Side-Chain Substitutions in a Minibinder Against a Hymenobacter Glyoxalase Family Protein

The target, a Hymenobacter protein of the glyoxalase/bleomycin resistance/extradiol dioxygenase family, has the sequence: MATSIFIDLPVKELSASVAFFNQLGFQFNAQMTDERGTCMIISETIYVMLLVEPFFQTFTSKPLVNAHQANEAILCLSVDSRTEVDRIADAALAAGGTSVPQQPQNEAEFMYDRNFQDLDGHLWNILYMDPAFAEQPASVEAAAQ

The starting binder, 94 residues long, is: GFTFSKEENSYWASREEDGNKIVVILSEDFNIEFLTDNEQISVDLPSYKEEIVDFALELFDELKEGEELSFEEAKEEIEEFIEELKEELEEENQ

Computed backbone of the complex, before any changes:
């Protein structure tokens, strides 16, 4: 069995978060769902646990971060096309998410990404990387010499 | 039968049998979520219509009264209710 990851995110209103991510097209494991938390399925070995803040707090003595005001992490998910990036990001904005201004830095035509914050301010990045341009070929000029 | 709970902004009903689970969530932000092992359905409710929210709460009353329903019968009844709700929402939006 390969290692799985379960990323725990605190949420203020679980029912609202379930509706939000359902509108983006994510699936949930009903067996791991009750009023305190749910398991959102990203892929076979990648999961996001959405946990109400009081339940999340039982796992740590540290204060919870307000993700609307401070960066905690970026959840960066790869998808198979530019169209899928747009579909998910557009659905997130329609469902009540917000975009965060990105610094102008992406000149690589091989990557296409969009971000959003969910209802609790957790920062997501949805990206597509064209596999045809992911290689690091030797310089054409050097090879021609 | 179903287990019921009321959270600050949502009503929950769940039932588990033989490793299968049904979860129904009615949000006071006017959304219904129906989750099973093989299916999930989300319906947005008009936030301005208390009558629609009251209609959705009738589902929870029916689930409380239907303790004799099998797991599959309860699942089908919830699916039928949600389809009726969607049809009413479409008619209202004409």
């Amino acid at each position: 069995m390969a290692t799985s990851i379960f990323i725990d995110l605190p949420v203020k209103e679980l029912s609202a978060s379930v509706a939000f991510f359902n509108q983006l097209g994510f699936q949930f494991n009903a067996q791991m769902t009750d009023e305190r938390g749910t398991c959102m399925i990203i892929s076979e070995t990648i999961y996001v646990m959405l946990l109400v803040e009081p339940f999340f707090q039982t796992f740590t003595s540290k204060p919870l971060v307000n993700a609307h005001q401070a960066n905690e992490a970026i959840l960066c998910l790869s998808v198979d096309s530019r169209t899928e990036v747009d579909r998910i990001a557009d659905a997130a904005l329609a469902a009540g998410g917000t975009s965060v201004p990105q610094q102008p830095q992406n000149e690589a035509e091989f990557m296409y990404d969009r971000n959003f914050q969910d209802l609790d301010g957790h920062l997501w990045n949805i990206l597509y990387m064209d596999p045809a341009f992911a290689e690091q070929p030797a310089s054409v000029e050097a090879a021609a010499q | 039968g179903f287990t019921f709970s009321k959270e600050e902004n949502s009503y929950w009903a769940s039932r588990e049998e033989d490793g299968n689970k049904i979860v129904v969530i009615l949000s006071e932000d006017f959304n219904i979520e129906f989750l099973t092992d093989n299916e999930q359905i989300s319906v947005d409710l008009p936030s301005y219509k208390e009558e629609i929210v009251d209609f959705a709460l009738e589902l929870f009353d029916e689930l409380k009264e239907g303790e004799e329903l099998s797991f599959e019968e309860a699942k089908e009844e919830i699916e039928e209710f949600i389809e009726e709700l969607k049809e009413e929402l479409e008619e209202e939006n004409q």

The site comprises a target helix, running through Ser15, Ala19 and Asn22, and a loop stretch from Phe26 to Glu35. The binder meets it with five strands and their connecting loops. All structures and binding effects described here are computed rather than measured. Each step is compared with the reference, the best design up to that point.

The binder is first altered by serine in place of both Glu16 and Val23, and tyrosine in place of Gln40. Its predicted grip is greatly loosened, and no reliable pose emerges. In the reference, Val23 rests against target Thr33, while Gln40, on the fifth strand, hydrogen-bonds to the backbone of target Phe26 and Phe28. Losing that amide may matter, although the three substitutions cannot be separated.

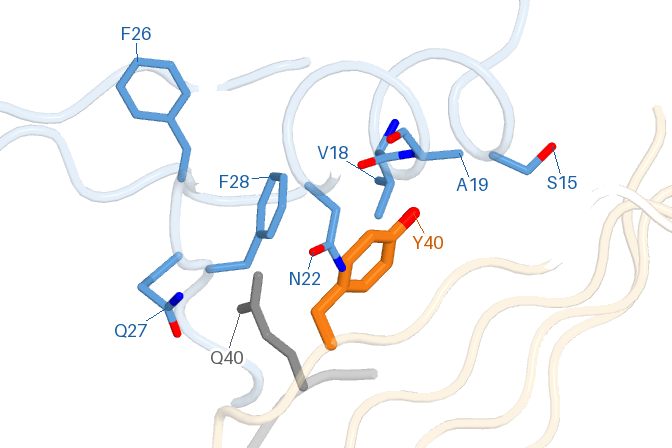
Tyrosine in place of Gln40, overlaid on the earlier pose near target Asn22, Phe26 and Phe28, with the old side chain gray, the new orange and target residues blue. In every panel, a dashed line is a polar contact in that particular model; the text counts only contacts that most of the models share.

On the next prediction, alanine in place of Ser27, asparagine in place of Asp37 and lysine in place of Tyr48 would make binding stronger. Binder position 27 still only grazes target Ser15, position 37 grazes target Ala30 and Gln31, and position 48 makes no lasting contact. Binder Gln40 now leans on target Asn22, but the contacts explain little. This variant becomes the reference.

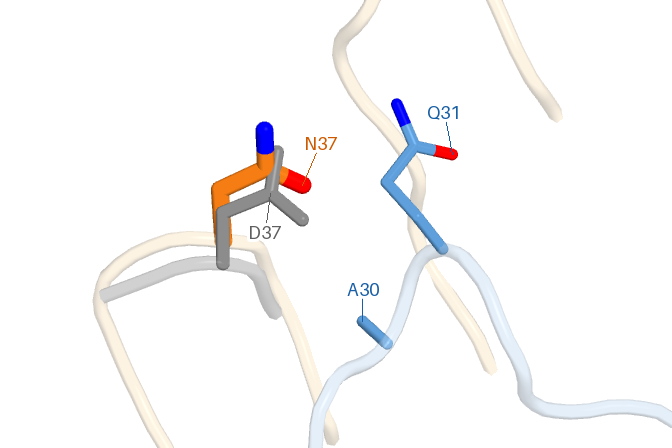
Asparagine in place of Asp37, beside target Ala30 and Gln31.

Here glutamate in place of Ser5 and methionine in place of Gln40 are predicted to lower binding sharply, leaving the pose uncertain. Methionine cannot reproduce glutamine's hydrogen bonds to the target backbone, and the new glutamate may bring negative charge near target Glu35.

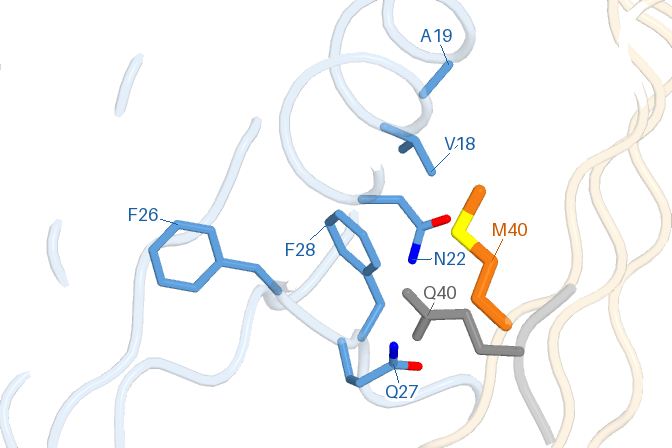
Methionine in place of Gln40, with target Asn22, Phe26, Gln27 and Phe28.

In this binder, proline in place of Gly19 and serine in place of Thr36 greatly reduce modelled binding, and the complex cannot be placed with confidence. Both lie in loops. Thr36 only brushes target Ala30, but the backbone of Gly19 hydrogen-bonds to target Gln31. Proline, with its restricted backbone and no amide hydrogen, could disrupt that arrangement.

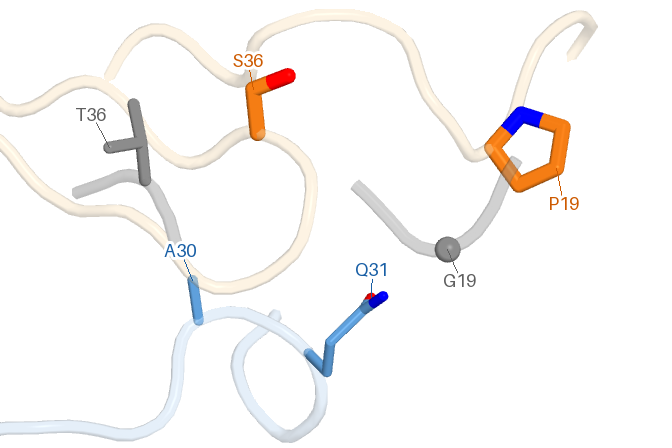
Proline in place of Gly19 and serine in place of Thr36, overlaid on the earlier pose by target Ala30 and Gln31.

For binding to the target, methionine in place of Glu7 with aspartate in place of Ser42 is predicted to be highly detrimental. No dependable pose results. Removing the like charge between binder Glu7 and target Glu35 looks attractive, but the two also pack together. Aspartate, meanwhile, puts a charge where Ser42 lies against target Asn22.

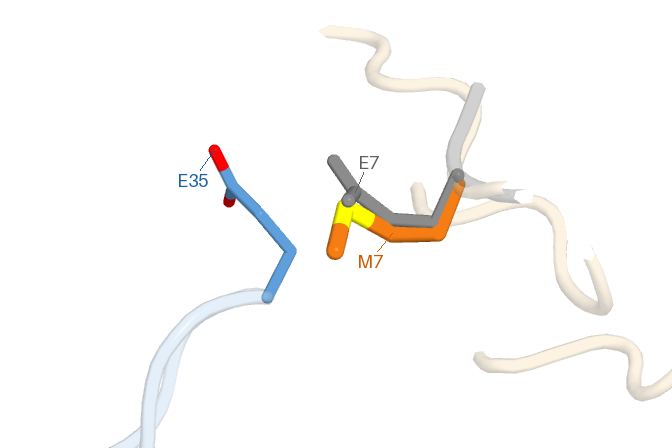
Methionine in place of Glu7, near target Glu35.

The binder next receives asparagine in place of Glu7, arginine in place of Trp12 and glutamine in place of Ala27. Its computed grip is much weakened, with no settled pose. Trp12, on the second strand, spreads its ring across target Leu14, Asp34 and Glu35. Arginine might seem suited to those acids, but it sacrifices a broad, rigid surface, one possible cause of the loss.

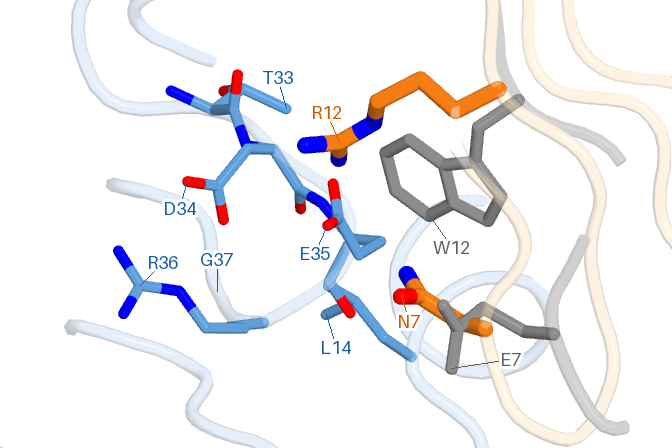
Arginine in place of Trp12 and asparagine in place of Glu7, overlaid on the earlier pose near target Leu14, Asp34 and Glu35.

By prediction, threonine in place of Ala27 and alanine in place of Asp44 would make binding far weaker. Threonine sits more fully against target Ser15, while position 44 loses its faint touch on target Gln23. These small changes do not account for the result, but they show that closer contact need not mean a better design.

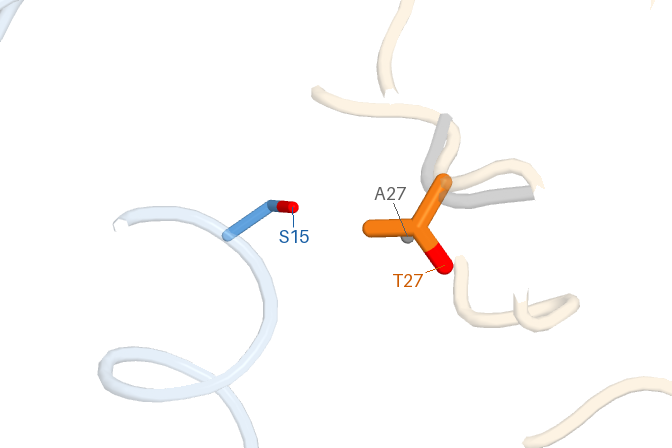
Threonine in place of Ala27, beside target Ser15.

Here isoleucine in place of Glu33 and lysine in place of Glu88 raise predicted binding. On the fourth strand, isoleucine keeps glutamate's contact with target Val18 and Ala19, a nonpolar patch that plausibly prefers hydrocarbon to charge. Glutamate's hydrogen bond to target Asn22 disappears, but binder Gln40 forms one instead. Lys88 makes no sustained target contact, though it may contribute indirectly. Both substitutions are carried forward.

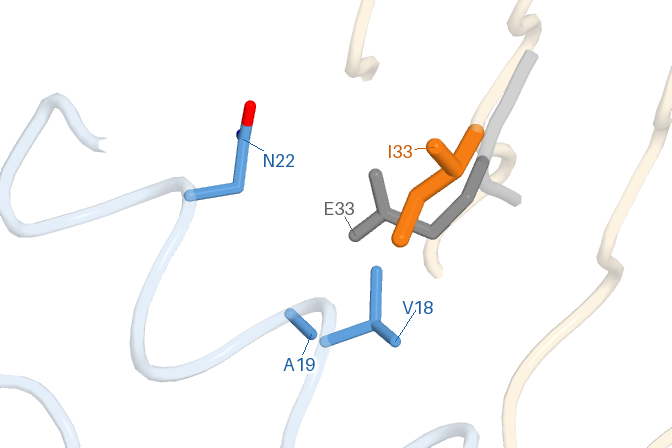
Isoleucine in place of Glu33, with target Val18, Ala19 and Asn22.

In this reference, glycine in place of Ser5 and aspartate in place of Glu16 severely reduce expected binding, and no pose is convincing. The original residues only skim target Glu35 and Gln31, respectively. Glycine and aspartate both form strands poorly, so the binder's own sheet may suffer.

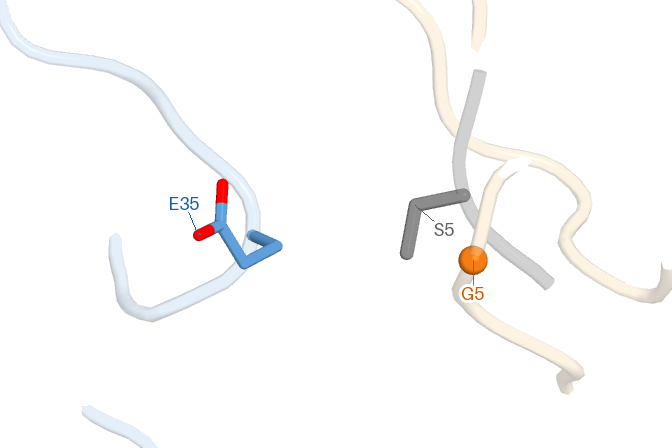
Glycine in place of Ser5, near target Glu35.

For modelled binding, the combination of aspartate in place of Ser5, glutamine in place of Lys21 and glycine in place of Gln40 is strongly detrimental. The pose is again unresolved. Lys21, on the third strand, lies along target Ala30 and Gln31 and hydrogen-bonds to the backbone of target Thr33. Glutamine may fall short of that reach, and glycine removes the Gln40 side chain altogether.

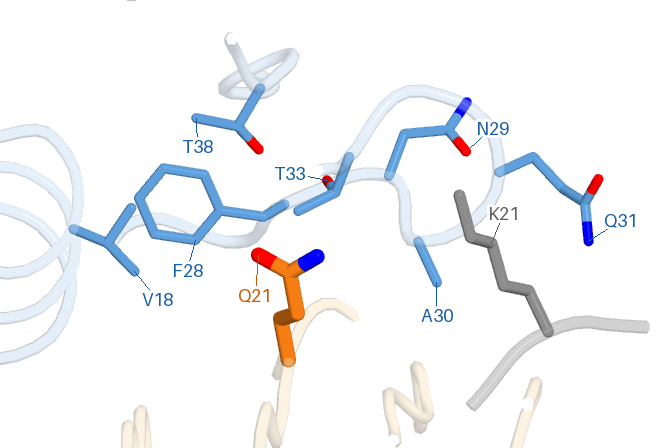
Glutamine in place of Lys21, overlaid on the earlier pose near target Ala30, Gln31 and Thr33.

The binder is then altered by glutamine in place of Asn31 alone. Its predicted grip is thereby tightened. Asparagine scarcely reaches target Ala19, whereas glutamine, one methylene longer, packs against it and hydrogen-bonds to target Asn22. Neighboring binder Phe30 also gains contact with target Ala16. The gain belongs to this one substitution, probably through its added reach, and the variant becomes the reference.

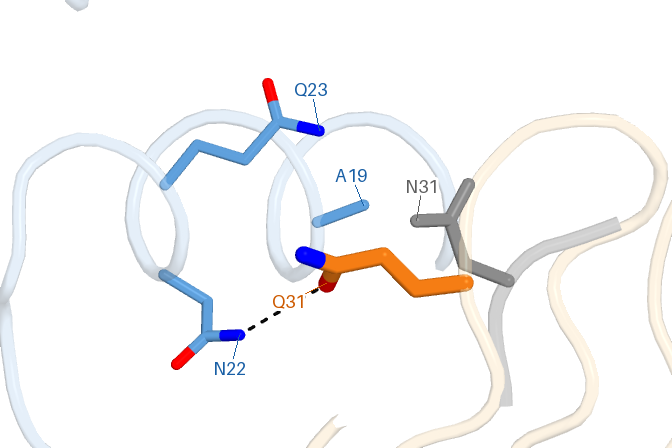
Glutamine in place of binder Asn31, with target Ala19, Asn22 and Gln23.

On this prediction, glutamate in place of Val23 and leucine in place of Phe30 would make binding much weaker. Glutamate still meets target Thr33, but places a charge where valine was nonpolar. Leucine fails to hold phenylalanine's contacts with target Ala16 and Ala19. Either could be responsible.

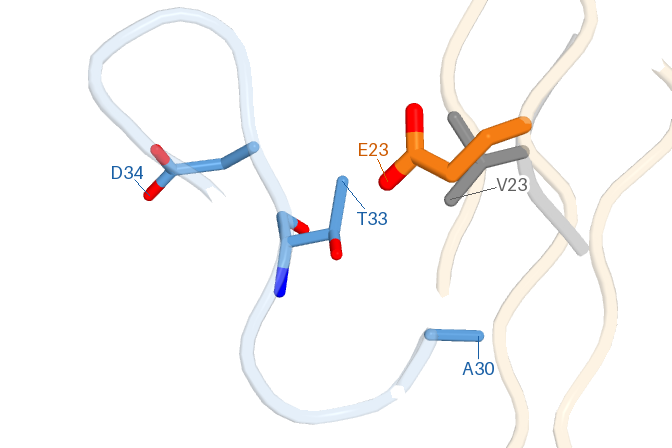
Glutamate in place of Val23, near target Ala30, Thr33 and Asp34.

Here isoleucine in place of Phe30 and phenylalanine in place of Leu59 raise computed binding. Isoleucine gives up target Ala19 but, unlike leucine, stays against Ala16, perhaps because its branched shape suits a strand. Binder Ser5 also settles against target Glu35. Phe59, in a binder helix, has no regular target contact, yet its share of the gain cannot be excluded. The pair enters the reference.

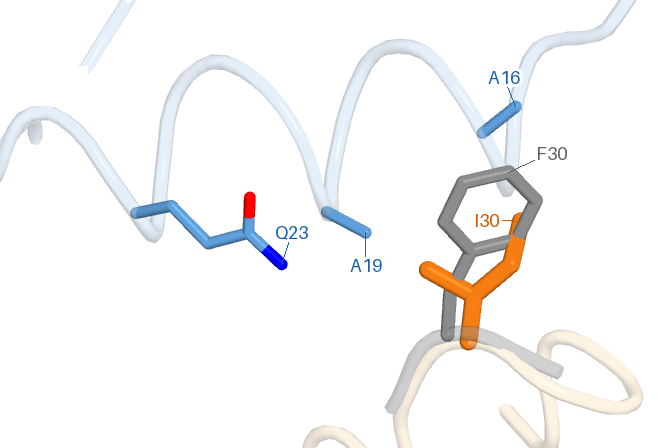
Isoleucine in place of Phe30, with target Ala16, Ala19 and Gln23.

In this binder, tyrosine in place of Ser5 and glycine in place of Ala27 markedly reduce predicted binding. Tyrosine still touches target Glu35, but binder Glu7 no longer does. Glycine loses the contact with target Ser15 that alanine has by now established, and binder Ile30 leaves target Ala16. A new hydrogen bond from binder Ser10 to target Ser15 apparently fails to compensate.

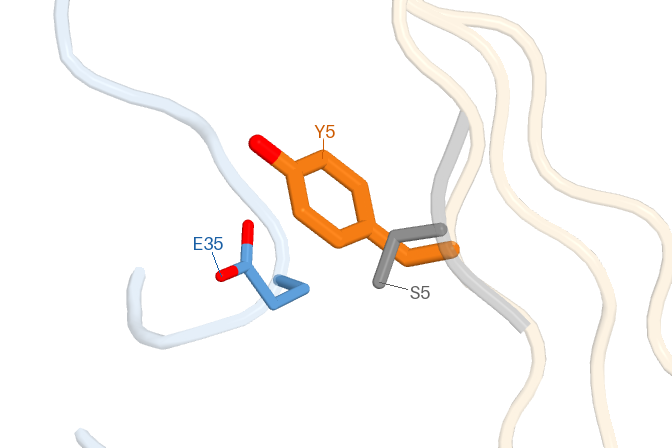
Tyrosine in place of Ser5, beside target Glu35.

For binding to the target, tyrosine in place of both Glu7 and Lys21 is computed to be very detrimental. Tyr7 removes a like charge and reaches target Val52, while Tyr21 hydrogen-bonds to target Gln31 instead of the Thr33 backbone. However, binder Gly19 and Asn37 both lose their hydrogen bonds to that same Gln31. The rings seem to win local contacts at their neighbors' expense.

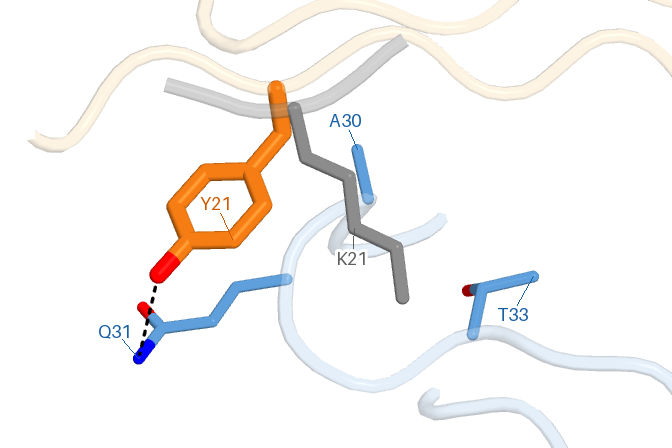
Tyrosine in place of Lys21, with target Ala30, Gln31 and Thr33.

The binder now takes aspartate in place of Glu7, methionine in place of Leu35 and glutamate in place of Gln40. Its modelled grip is greatly loosened. The shorter Asp7 loses target Glu35, although Met35 adds contact with target Ala30. Glu40 retains hydrogen bonds to target Asn22 and the Phe28 backbone but loses that to Phe26, plausibly because a carboxylate cannot donate as an amide does.

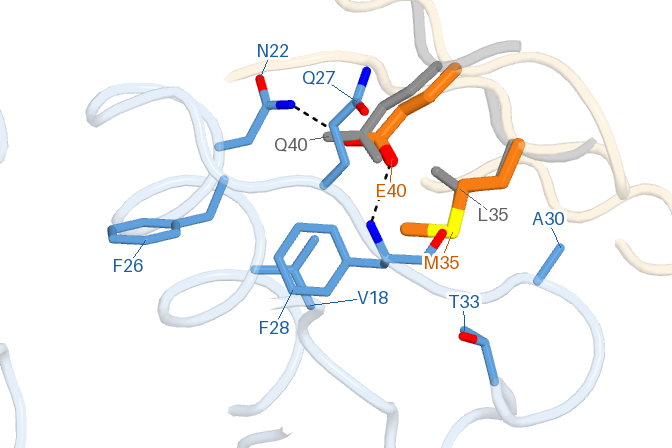
Glutamate in place of Gln40 and methionine in place of Leu35, near target Asn22, Phe26, Phe28 and Thr33.

By prediction, phenylalanine in place of both Leu35 and Asn37 would make binding far weaker. Phe35 keeps leucine's contacts with target Phe28 and Thr33 and adds Ala30, but Phe37 cannot form asparagine's hydrogen bond to target Gln31. Binder Ile33 also slips off target Ala19, suggesting that the added bulk shifts the sheet.

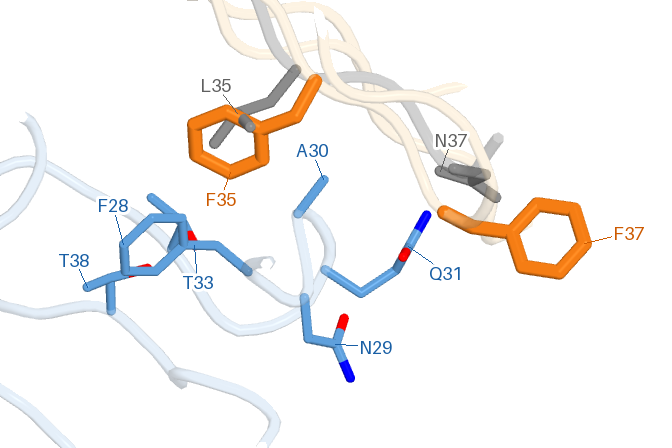
Phenylalanine in place of Leu35 and Asn37, near target Phe28, Ala30, Gln31 and Thr33.

The best design is therefore the reference that introduced Ile30 and Phe59, also carrying Ala27, Gln31, Ile33, Asn37, Lys48 and Lys88. It is predicted to bind far better than the starting binder, with a confidently modelled interface. Its sequence is: GFTFSKEENSYWASREEDGNKIVVILAEDIQIIFLTNNEQISVDLPSKKEEIVDFALEFFDELKEGEELSFEEAKEEIEEFIEELKEKLEEENQ

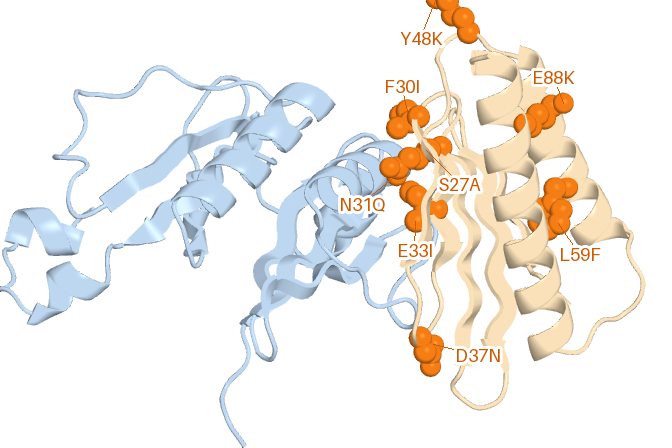
The whole final complex, with the target pale blue, the binder pale orange and side chains that differ from the start as orange spheres.

Against this target, the predictions favor modest nonpolar side chains along the helix: binder Ala27 at target Ser15, Ile30 at Ala16 and Ile33 at Ala19. They favor neutral polar partners for target Asn22, supplied by binder Gln31, Gln40 and Ser42, with Gln40 also bonding to the target backbone at Phe26 and Phe28. Along the target loop, they favor binder Gly19 and Asn37 bonding to Gln31, Lys21 reaching the Thr33 backbone, Val23 and Leu35 packing against Thr33, and Trp12, Ser5 and Glu7 meeting Glu35.

The predictions argue against replacing binder Gln40, adding aromatic bulk along the target loop, or putting glycine into the binder's strands. Even removing the like charge at binder Glu7 brings no predicted gain in the combinations tried. Only the lengthening to Gln31 is tested alone, so the other preferences remain inferences from grouped substitutions.